Side-chain swaps in a minibinder against a deazaflavin-dependent oxidoreductase

The target was a nitroreductase family deazaflavin-dependent oxidoreductase from Actinomycetota, possibly one domain of the full protein: MGKVDAGGKTLRGRTTPLSAGESNRARRFMRRGSAWNVALYRRTKGRLGGKWRVGRTFLRGVPVCLVTTTGRRSGLPRTVPLLRLRDGDDVVIVASQGGMPRHPDWYFNIVANPAVHIEDFGDDFDAVATVADADTRARLWPRLVDMYPGFAMYQARADREIPVVVCRRQEAS

The starting binder was a three-helix miniprotein of 66 residues: MEELKRMIEEELVKIGRAAKRKGNRESYELFQMGVQAYNDANFQTKEEAREFLRNAKIILEVVESS

Structure prediction before any mutation:
Amino acid sequence: MGKVDAGGKTLRGRTTPLSAGESNRARRFMRRGSAWNVALYRRTKGRLGGKWRVGRTFLRGVPVCLVTTTGRRSGLPRTVPLLRLRDGDDVVIVASQGGMPRHPDWYFNIVANPAVHIEDFGDDFDAVATVADADTRARLWPRLVDMYPGFAMYQARADREIPVVVCRRQEAS
Amino acid sequence: MEELKRMIEEELVKIGRAAKRKGNRESYELFQMGVQAYNDANFQTKEEAREFLRNAKIILEVVESS
Repeated sequence: MGKVDAGGKTLRGRTTPLSAGESNRARRFMRRGSAWNVALYRRTKGRLGGKWRVGRTFLRGVPVCLVTTTGRRSGLPRTVPLLRLRDGDDVVIVASQGGMPRHPDWYFNIVANPAVHIEDFGDDFDAVATVADADTRARLWPRLVDMYPGFAMYQARADREIPVVVCRRQEAS
Repeated sequence: MEELKRMIEEELVKIGRAAKRKGNRESYELFQMGVQAYNDANFQTKEEAREFLRNAKIILEVVESS
């Protein structure tokens, strides 16, 4: 029954019946590129000969983009790949760094210099990044969790509120 | 560990930009899956991160060959 599981779990997975004795959950949680394996299998049209080792219901991918910030110490551009939500013309990103106790470097870069560049496939633009205030966050957070439930897990384990950042499109000059 | 994560992020950026140049859905999906897998990853050892990095390099070659 569902021998292969595409679902990413938190650090140690769970909800998959641990009572099933599946140390495989730890292995699948390591996923050592499980999503990569599925993608490669699809691209090769199964030429690798194996059956799927990933869950049948590999979900639609979460939307992603590239964000370029200015390094606060170096002054040089730094590009990172991020999950993103669209809110109208705005791009919304989350400074969770997988639930780590510190904010990611790009967050501090944005605080120091809010000018960013967004590469969101088919829609590249300059933007101004602003940390969402409480009202804006309250509106966006449920949508972010719906898009990627892992944000809720990261927030549950954090001892402070994980920032939500809104990248507002800058008018073309 | 932080250096390995930076190297992975750099490869993912290369994949994303290559996928944008290729413009096909399969390349975008490979980029998308890589970013999601990285975001889900919680590397317990450097070996796990190195394996992820090797896979990212393979995916880049696949995208560039598409």

The site on the target centred on a hydrophobic patch formed by Val62, Val64, Leu66, Pro81, Leu82 and Leu83. The target also offered nonpolar surface at Trp36, Leu40 and Trp52, basic side chains at Arg43, Arg47 and Arg78, acidic Glu119 and Asp124 near Phe121, and polar groups at Ser96, Gln97, Tyr148 and Tyr154.

All structures and binding outcomes described here were computed, not measured. Each trial applied one or two swaps to the working design, the best binder up to that point, and only a variant that ranked better replaced it.

The first trial, Glu29→Gln + Glu51→Thr, left the ranking about the same. In helix 2, Glu29 had formed a salt bridge with target Arg42, whereas neutral glutamine found no lasting partner. Position 51, in helix 3, had no regular contact before or after. The bridge apparently contributed little, as is common for charge pairs exposed to water, and the starting sequence stayed in place.

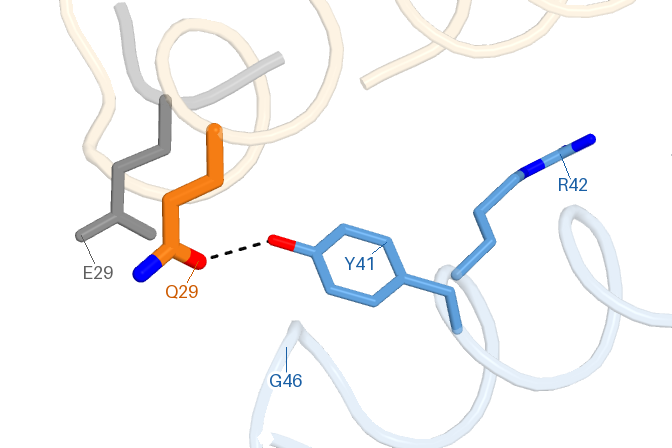
Glu29→Gln is shown with the old side chain in gray, the new one in orange, and target Tyr41, Arg42 and Gly46 in blue. These views use one predicted model apiece and draw its polar contacts as dashes; some don't hold up in repeat predictions, and the text doesn't count them.

With Lys20→Arg + Asn39→Gln, predicted affinity increased. In helix 1, Arg20 kept the lysine's contact with target Phe121 and its salt bridge to target Asp124, and added a bridge to target Glu119. In helix 2, Gln39 exchanged a hydrogen bond to target Tyr148 for bonds to target Ser96, including its backbone, and now also rested against target Tyr154. Arginine's broad charged group can engage neighbouring acids, and glutamine reaches one carbon farther than asparagine, so either swap could have helped. Both entered the working design.

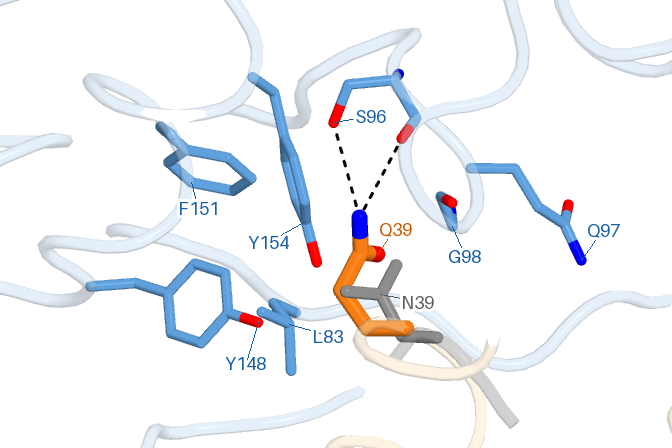
Asn39→Gln is shown among target Leu83, Ser96, Gln97, Tyr148 and Tyr154.

Gln32→Trp, in helix 2, ranked worse. Both side chains lay against target Gly61 and Val64, but only glutamine hydrogen-bonded to the backbone of target Val62. Nearby, binder Tyr28 lost contact with target Val64, and binder Val35 with target Leu82. The bulky indole probably cost a useful polar anchor while also disturbing its neighbours.

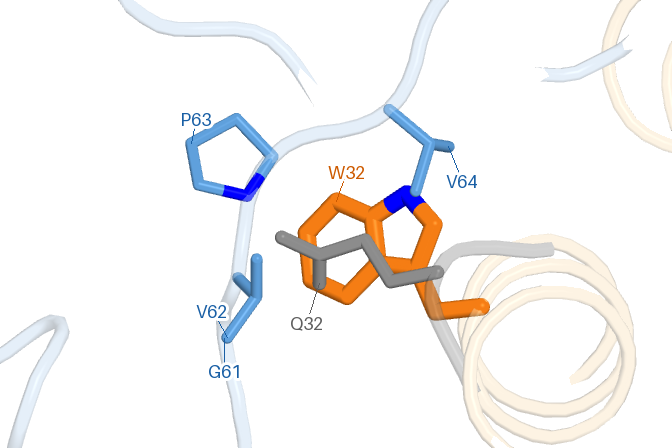
Gln32→Trp is shown beside target Gly61, Val62, Pro63 and Val64.

Asn55→Ile + Ile59→Met, both in helix 3, sent computed binding sharply down. Asn55 had touched target Leu40 and Trp52, and isoleucine retained only the leucine. Met59 met target Trp36 and Leu40, just as Ile59 had. The binder also shifted on the target, which suggests that side-chain shape mattered more here than added hydrophobicity, although neither swap was tested alone.

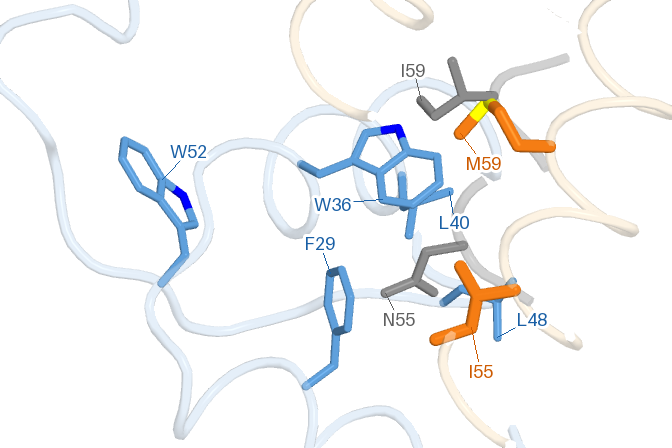
Asn55→Ile + Ile59→Met is shown with target Trp36, Leu40, Leu48 and Trp52.

Val62→Tyr, near the end of the binder's third helix, made no appreciable difference to the ranking and was not kept. The valine had rested on target Ala39 and Arg43, while the tyrosine made no persistent contact. Those interactions therefore seemed dispensable.

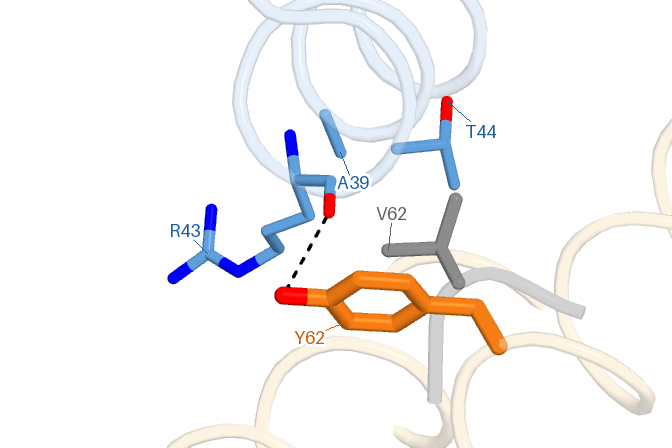
The binder's Val62→Tyr swap is shown near target Ala39, Arg43 and Thr44.

Gln36→Arg, in helix 2, gave a far poorer predicted binder. Glutamine had sat against target Val62, but the arginine variant could not be placed reliably on the target, so there were no new contacts to interpret. A long, positively charged side chain may have been hard to accommodate beside the hydrophobic patch.

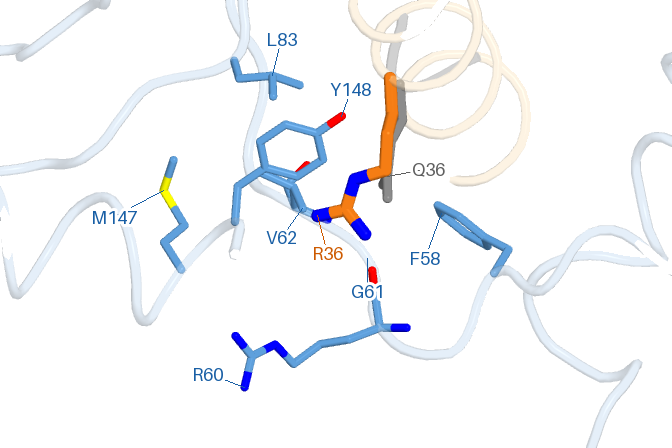
Gln36→Arg is overlaid on the working design's pose, with target Phe58, Arg60, Val62, Leu83 and Tyr148.

Glu9→Trp + Phe52→Met ranked far worse. In helix 1, Glu9 had lain against target Pro81, formed a salt bridge with target Arg78 and hydrogen-bonded to target Gln97. In helix 3, Phe52 had touched target Trp52. The variant had no dependable modelled position. Removing the acid, adding a large ring or giving up the aromatic pairing could each have contributed.

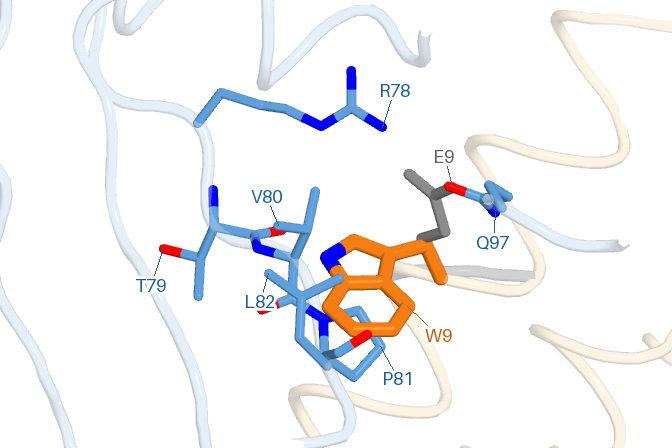
Glu9→Trp is superimposed on the working design's pose, near target Arg78, Pro81 and Gln97.

After Gln36→Pro, predicted affinity was essentially unchanged. The proline touched target Leu83 in place of target Val62. Binder Arg17 and Ala37 gained contacts with target Leu66 and Val54, respectively, while binder Gln39 lost its contact with target Tyr148 and its backbone hydrogen bond to target Tyr154. Proline usually strains a helix, but its compact nonpolar ring may have suited this spot well enough to compensate. The working design kept its glutamine.

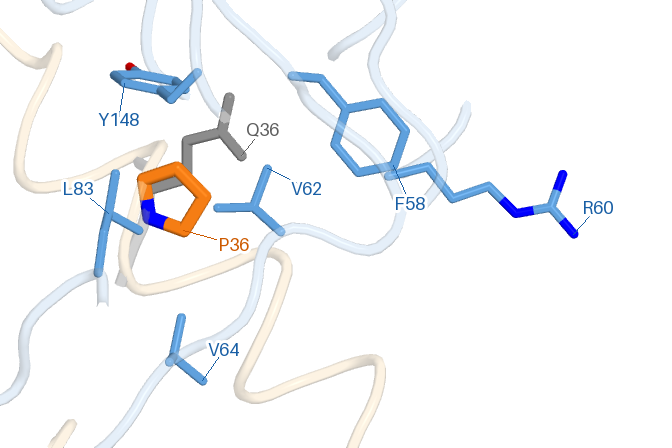
Gln36→Pro is shown with target Phe58, Val62, Val64, Leu83 and Tyr148.

For Gln32→Lys + Glu51→Tyr, computed binding went down steeply, and no trustworthy arrangement of the complex emerged. Gln32 had been hydrogen-bonded to the backbone of target Val62, whereas Glu51 had only grazed target Gly49, Gly50 and Lys51. A positive charge at the closely fitted position 32 was thus the likelier cause, though the tyrosine could not be ruled out.

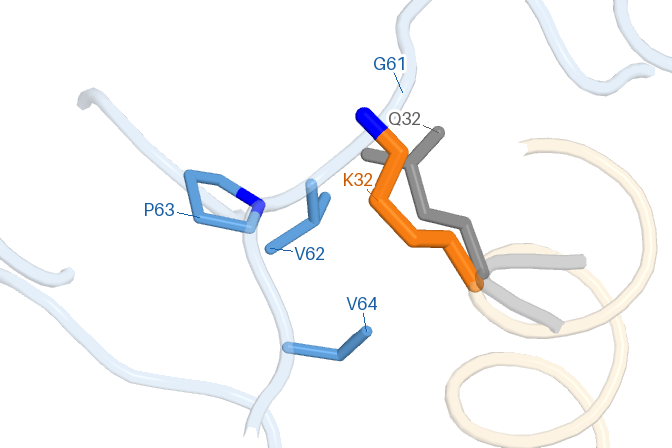
Gln32→Lys is overlaid on the working design's pose, beside target Gly61, Val62, Pro63 and Val64.

Phe31→Leu + Gln32→Met, adjacent swaps in helix 2, decreased predicted affinity. Phe31 had spanned target Val64, Leu66 and Pro81, of which the smaller leucine reached only the valine. Met32 touched target Val62 and Val64 but lacked glutamine's hydrogen bond to the target backbone. Reduced coverage of the patch and loss of that bond were both plausible costs, and the latter agreed with the result for tryptophan at position 32.

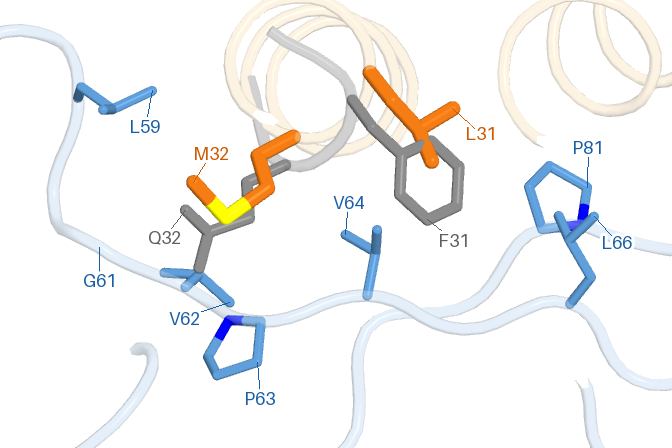
Phe31→Leu + Gln32→Met is shown against target Val62, Val64, Leu66 and Pro81.

Ala56→Val, in helix 3, produced a better predicted binder. Alanine had no consistent target contact in the working design, while valine reached target Trp52. Elsewhere, the backbones of binder Tyr38 and Ala41 gained hydrogen bonds to target Gln97, and binder Leu30 replaced binder Val62 against target Arg43. As the only swap, valine earned the credit, perhaps because its extra methyl groups filled a gap and helped the interface settle. It was carried forward.

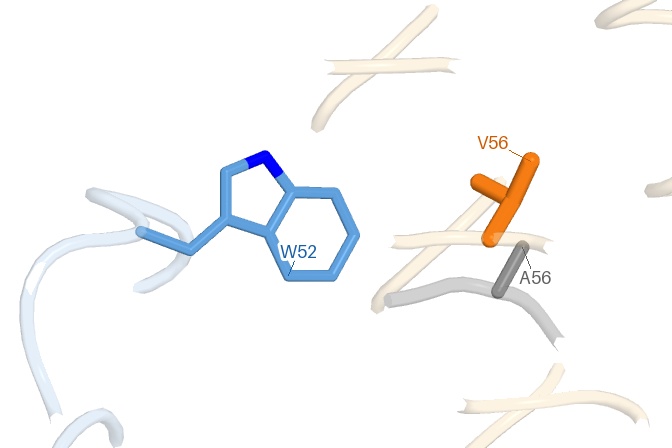
Ala56→Val is shown next to target Trp52.

Glu9→Lys caused a large decrease in predicted affinity. The glutamate had rested on target Pro81, and with lysine there the binder's placement became uncertain. Target Arg78 had paired with this glutamate in an earlier model, so charge repulsion was a reasonable explanation. Taken with the trial that included Glu9→Trp, the result suggested that glutamate's size and charge suited this position.

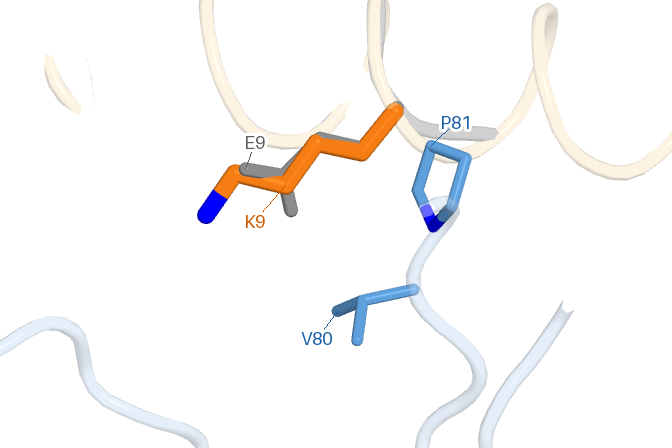
Glu9→Lys is superimposed on the working design's pose, by target Val80 and Pro81.

Arg6→Gln, in helix 1, ranked about level with the working design. Arg6 had been close to the similarly charged target Arg78, which glutamine only brushed. Removing that apparent repulsion brought no clear benefit, possibly because flexible, solvated arginines tolerate one another. Arg6 remained.

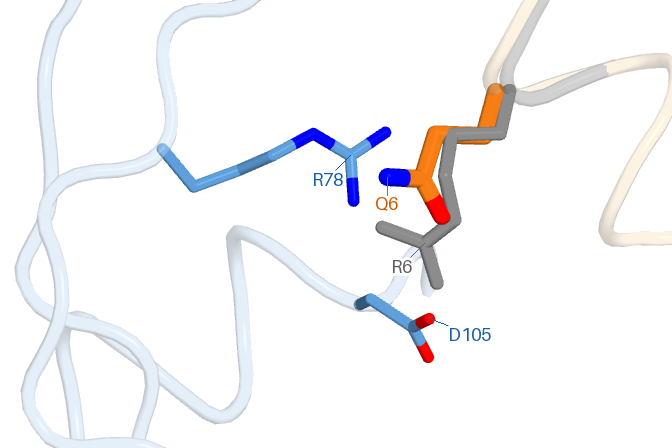
Arg6→Gln is shown with target Arg78 and Asp105.

With Glu2→Tyr + Gln36→Ile, computed binding went up. At the start of helix 1, Glu2 had lacked a stable partner, and tyrosine formed a hydrogen bond to target Asp105. Gln36 had by now been touching target Phe58 and Val62 and bonding to the backbones of target Arg60 and Val62. Isoleucine kept only the nonpolar contact with that valine, and binder Asp40 lost a hydrogen bond to target Tyr154. The new tyrosine bond, a better hydrophobic match at position 36, or both may have outweighed these losses. Both swaps joined the working design.

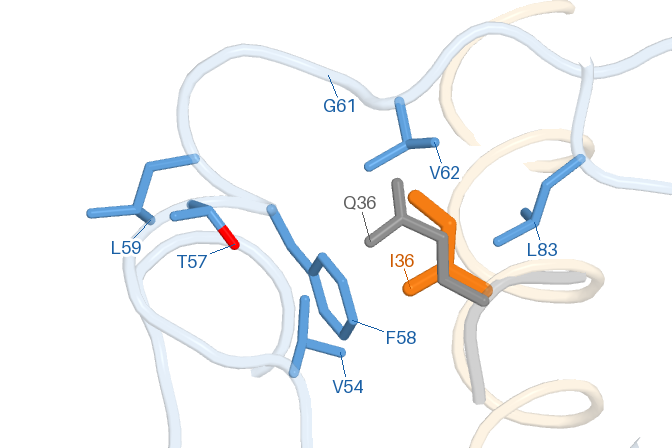
Gln36→Ile is shown among target Val54, Phe58, Val62 and Leu83.

Leu30→Phe + Glu61→Tyr ranked worse. In helix 2, Leu30 had leaned on target Arg43, and in helix 3, Glu61 had formed a salt bridge with target Arg47. Neither aromatic replacement held a target contact, and the binder moved, separating its Met33, Asn55 and Ile58 from target Leu40, Leu48 and Thr44, respectively. Together, the swaps appeared to loosen this flank of the interface.

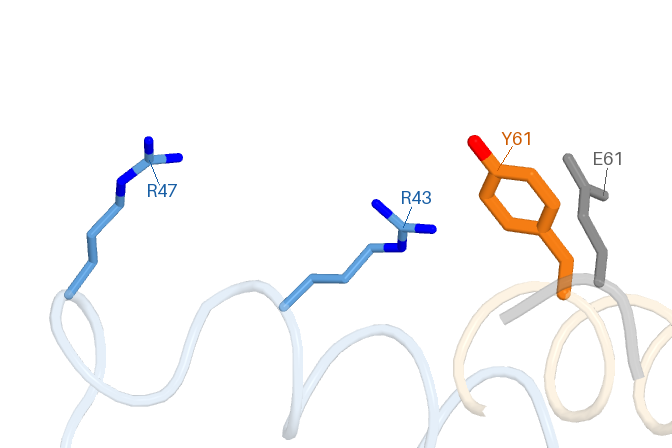
Glu61→Tyr is shown near target Arg43 and Arg47.

Arg20→Val + Ala37→Glu made a poorer predicted binder. Val20 still touched target Phe121 but could not form the salt bridge with target Asp124. In helix 2, Glu37 kept alanine's contact with target Trp52, placing a charge against a largely nonpolar ring. Hydrogen bonds elsewhere were both gained and lost, with binder Lys5 and Tyr38 releasing target Gln97. Either swap could have accounted for the decline.

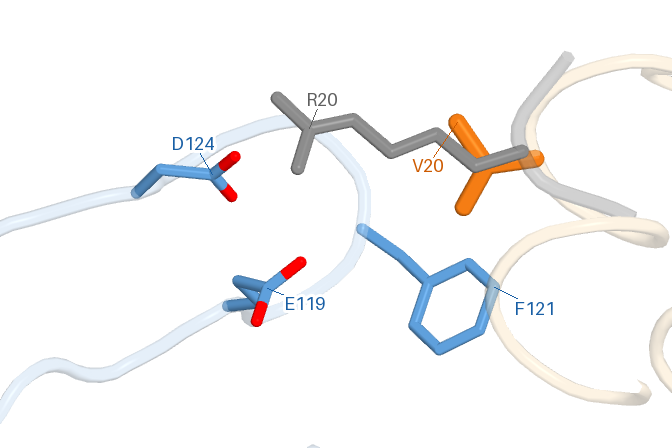
Arg20→Val is shown with target Glu119, Phe121 and Asp124.

After Val35→Tyr + Ser66→Ala, predicted affinity decreased greatly, and the modelling yielded no reliable binding orientation. In helix 2, Val35 had nestled among target Val64, Pro81 and Leu82, while Ser66 at the binder's tail had no lasting contact. The simplest inference was that tyrosine was too large for the space that valine occupied.

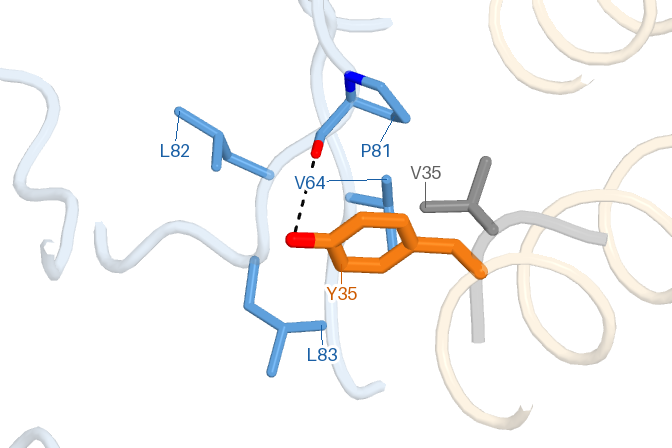
Val35→Tyr is overlaid on the working design's pose, among target Val64, Pro81, Leu82 and Leu83.

Ala41→Thr + Ile58→Asn lowered computed binding. In the loop after helix 2, the backbone of Ala41 had hydrogen-bonded to target Gln97. In helix 3, Ile58 had lain against target Thr44, Arg47 and Leu48. Both positions lost their contacts and the binder shifted. Polar asparagine was probably a weak substitute for isoleucine's hydrocarbon surface, although the branched threonine may also have disturbed the loop.

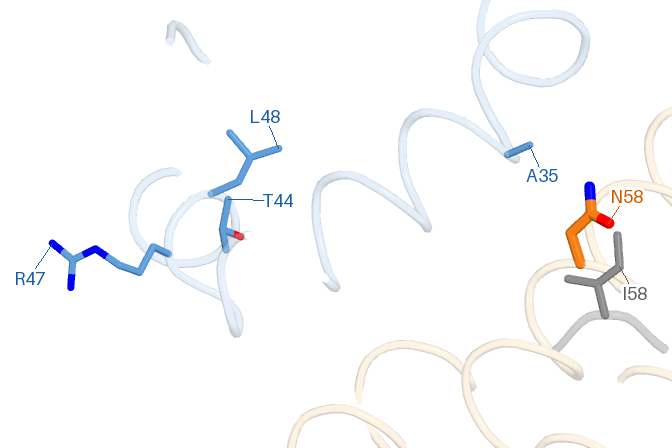
Ile58→Asn is shown beside target Ala35, Thr44, Arg47 and Leu48.

The best design overall carried Glu2→Tyr + Lys20→Arg + Gln36→Ile + Asn39→Gln + Ala56→Val. It ranked far better than the start, and its interface was predicted with confidence.

Its sequence was: MYELKRMIEEELVKIGRAARRKGNRESYELFQMGVIAYQDANFQTKEEAREFLRNVKIILEVVESS

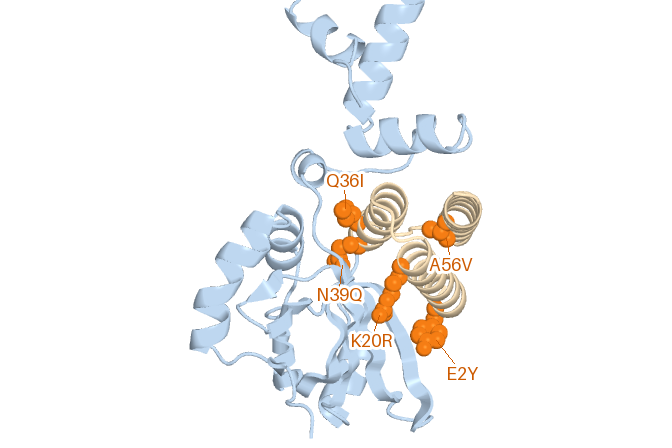
The whole final complex is shown with the target in pale blue, the binder in pale orange and the side chains that differ from the start as orange spheres.

Against this target, the predictions favored a closely fitted second helix over the hydrophobic patch. On the binder, that meant a broad aromatic ring at position 31, a glutamine at 32 to bond with the target backbone, a small branched side chain at 35 and an uncharged one at 36, where the best design had isoleucine. Along helix 3, they favored valine at 56, although its contact with target Trp52 did not persist in the final model. They also favored keeping binder Phe52, Asn55, Ile58 and Ile59 against the surface around target Leu48 and Trp52, on the evidence of paired swaps.

Around that core, the preferred binder had glutamate at 9 beside target Pro81, arginine at 20 facing target Asp124, glutamine at 39 reaching target Ser96, tyrosine at 2 near target Asp105 and glutamate at 61 opposite target Arg47. Of these, only position 9 was tested alone. The predictions argued against positive charge at binder positions 9 and 36 and probably 32, against large rings at 32 and probably 35, and against the paired aromatics at 30 and 61. The swaps tried at positions 6, 29 and 62 made little difference to predicted affinity.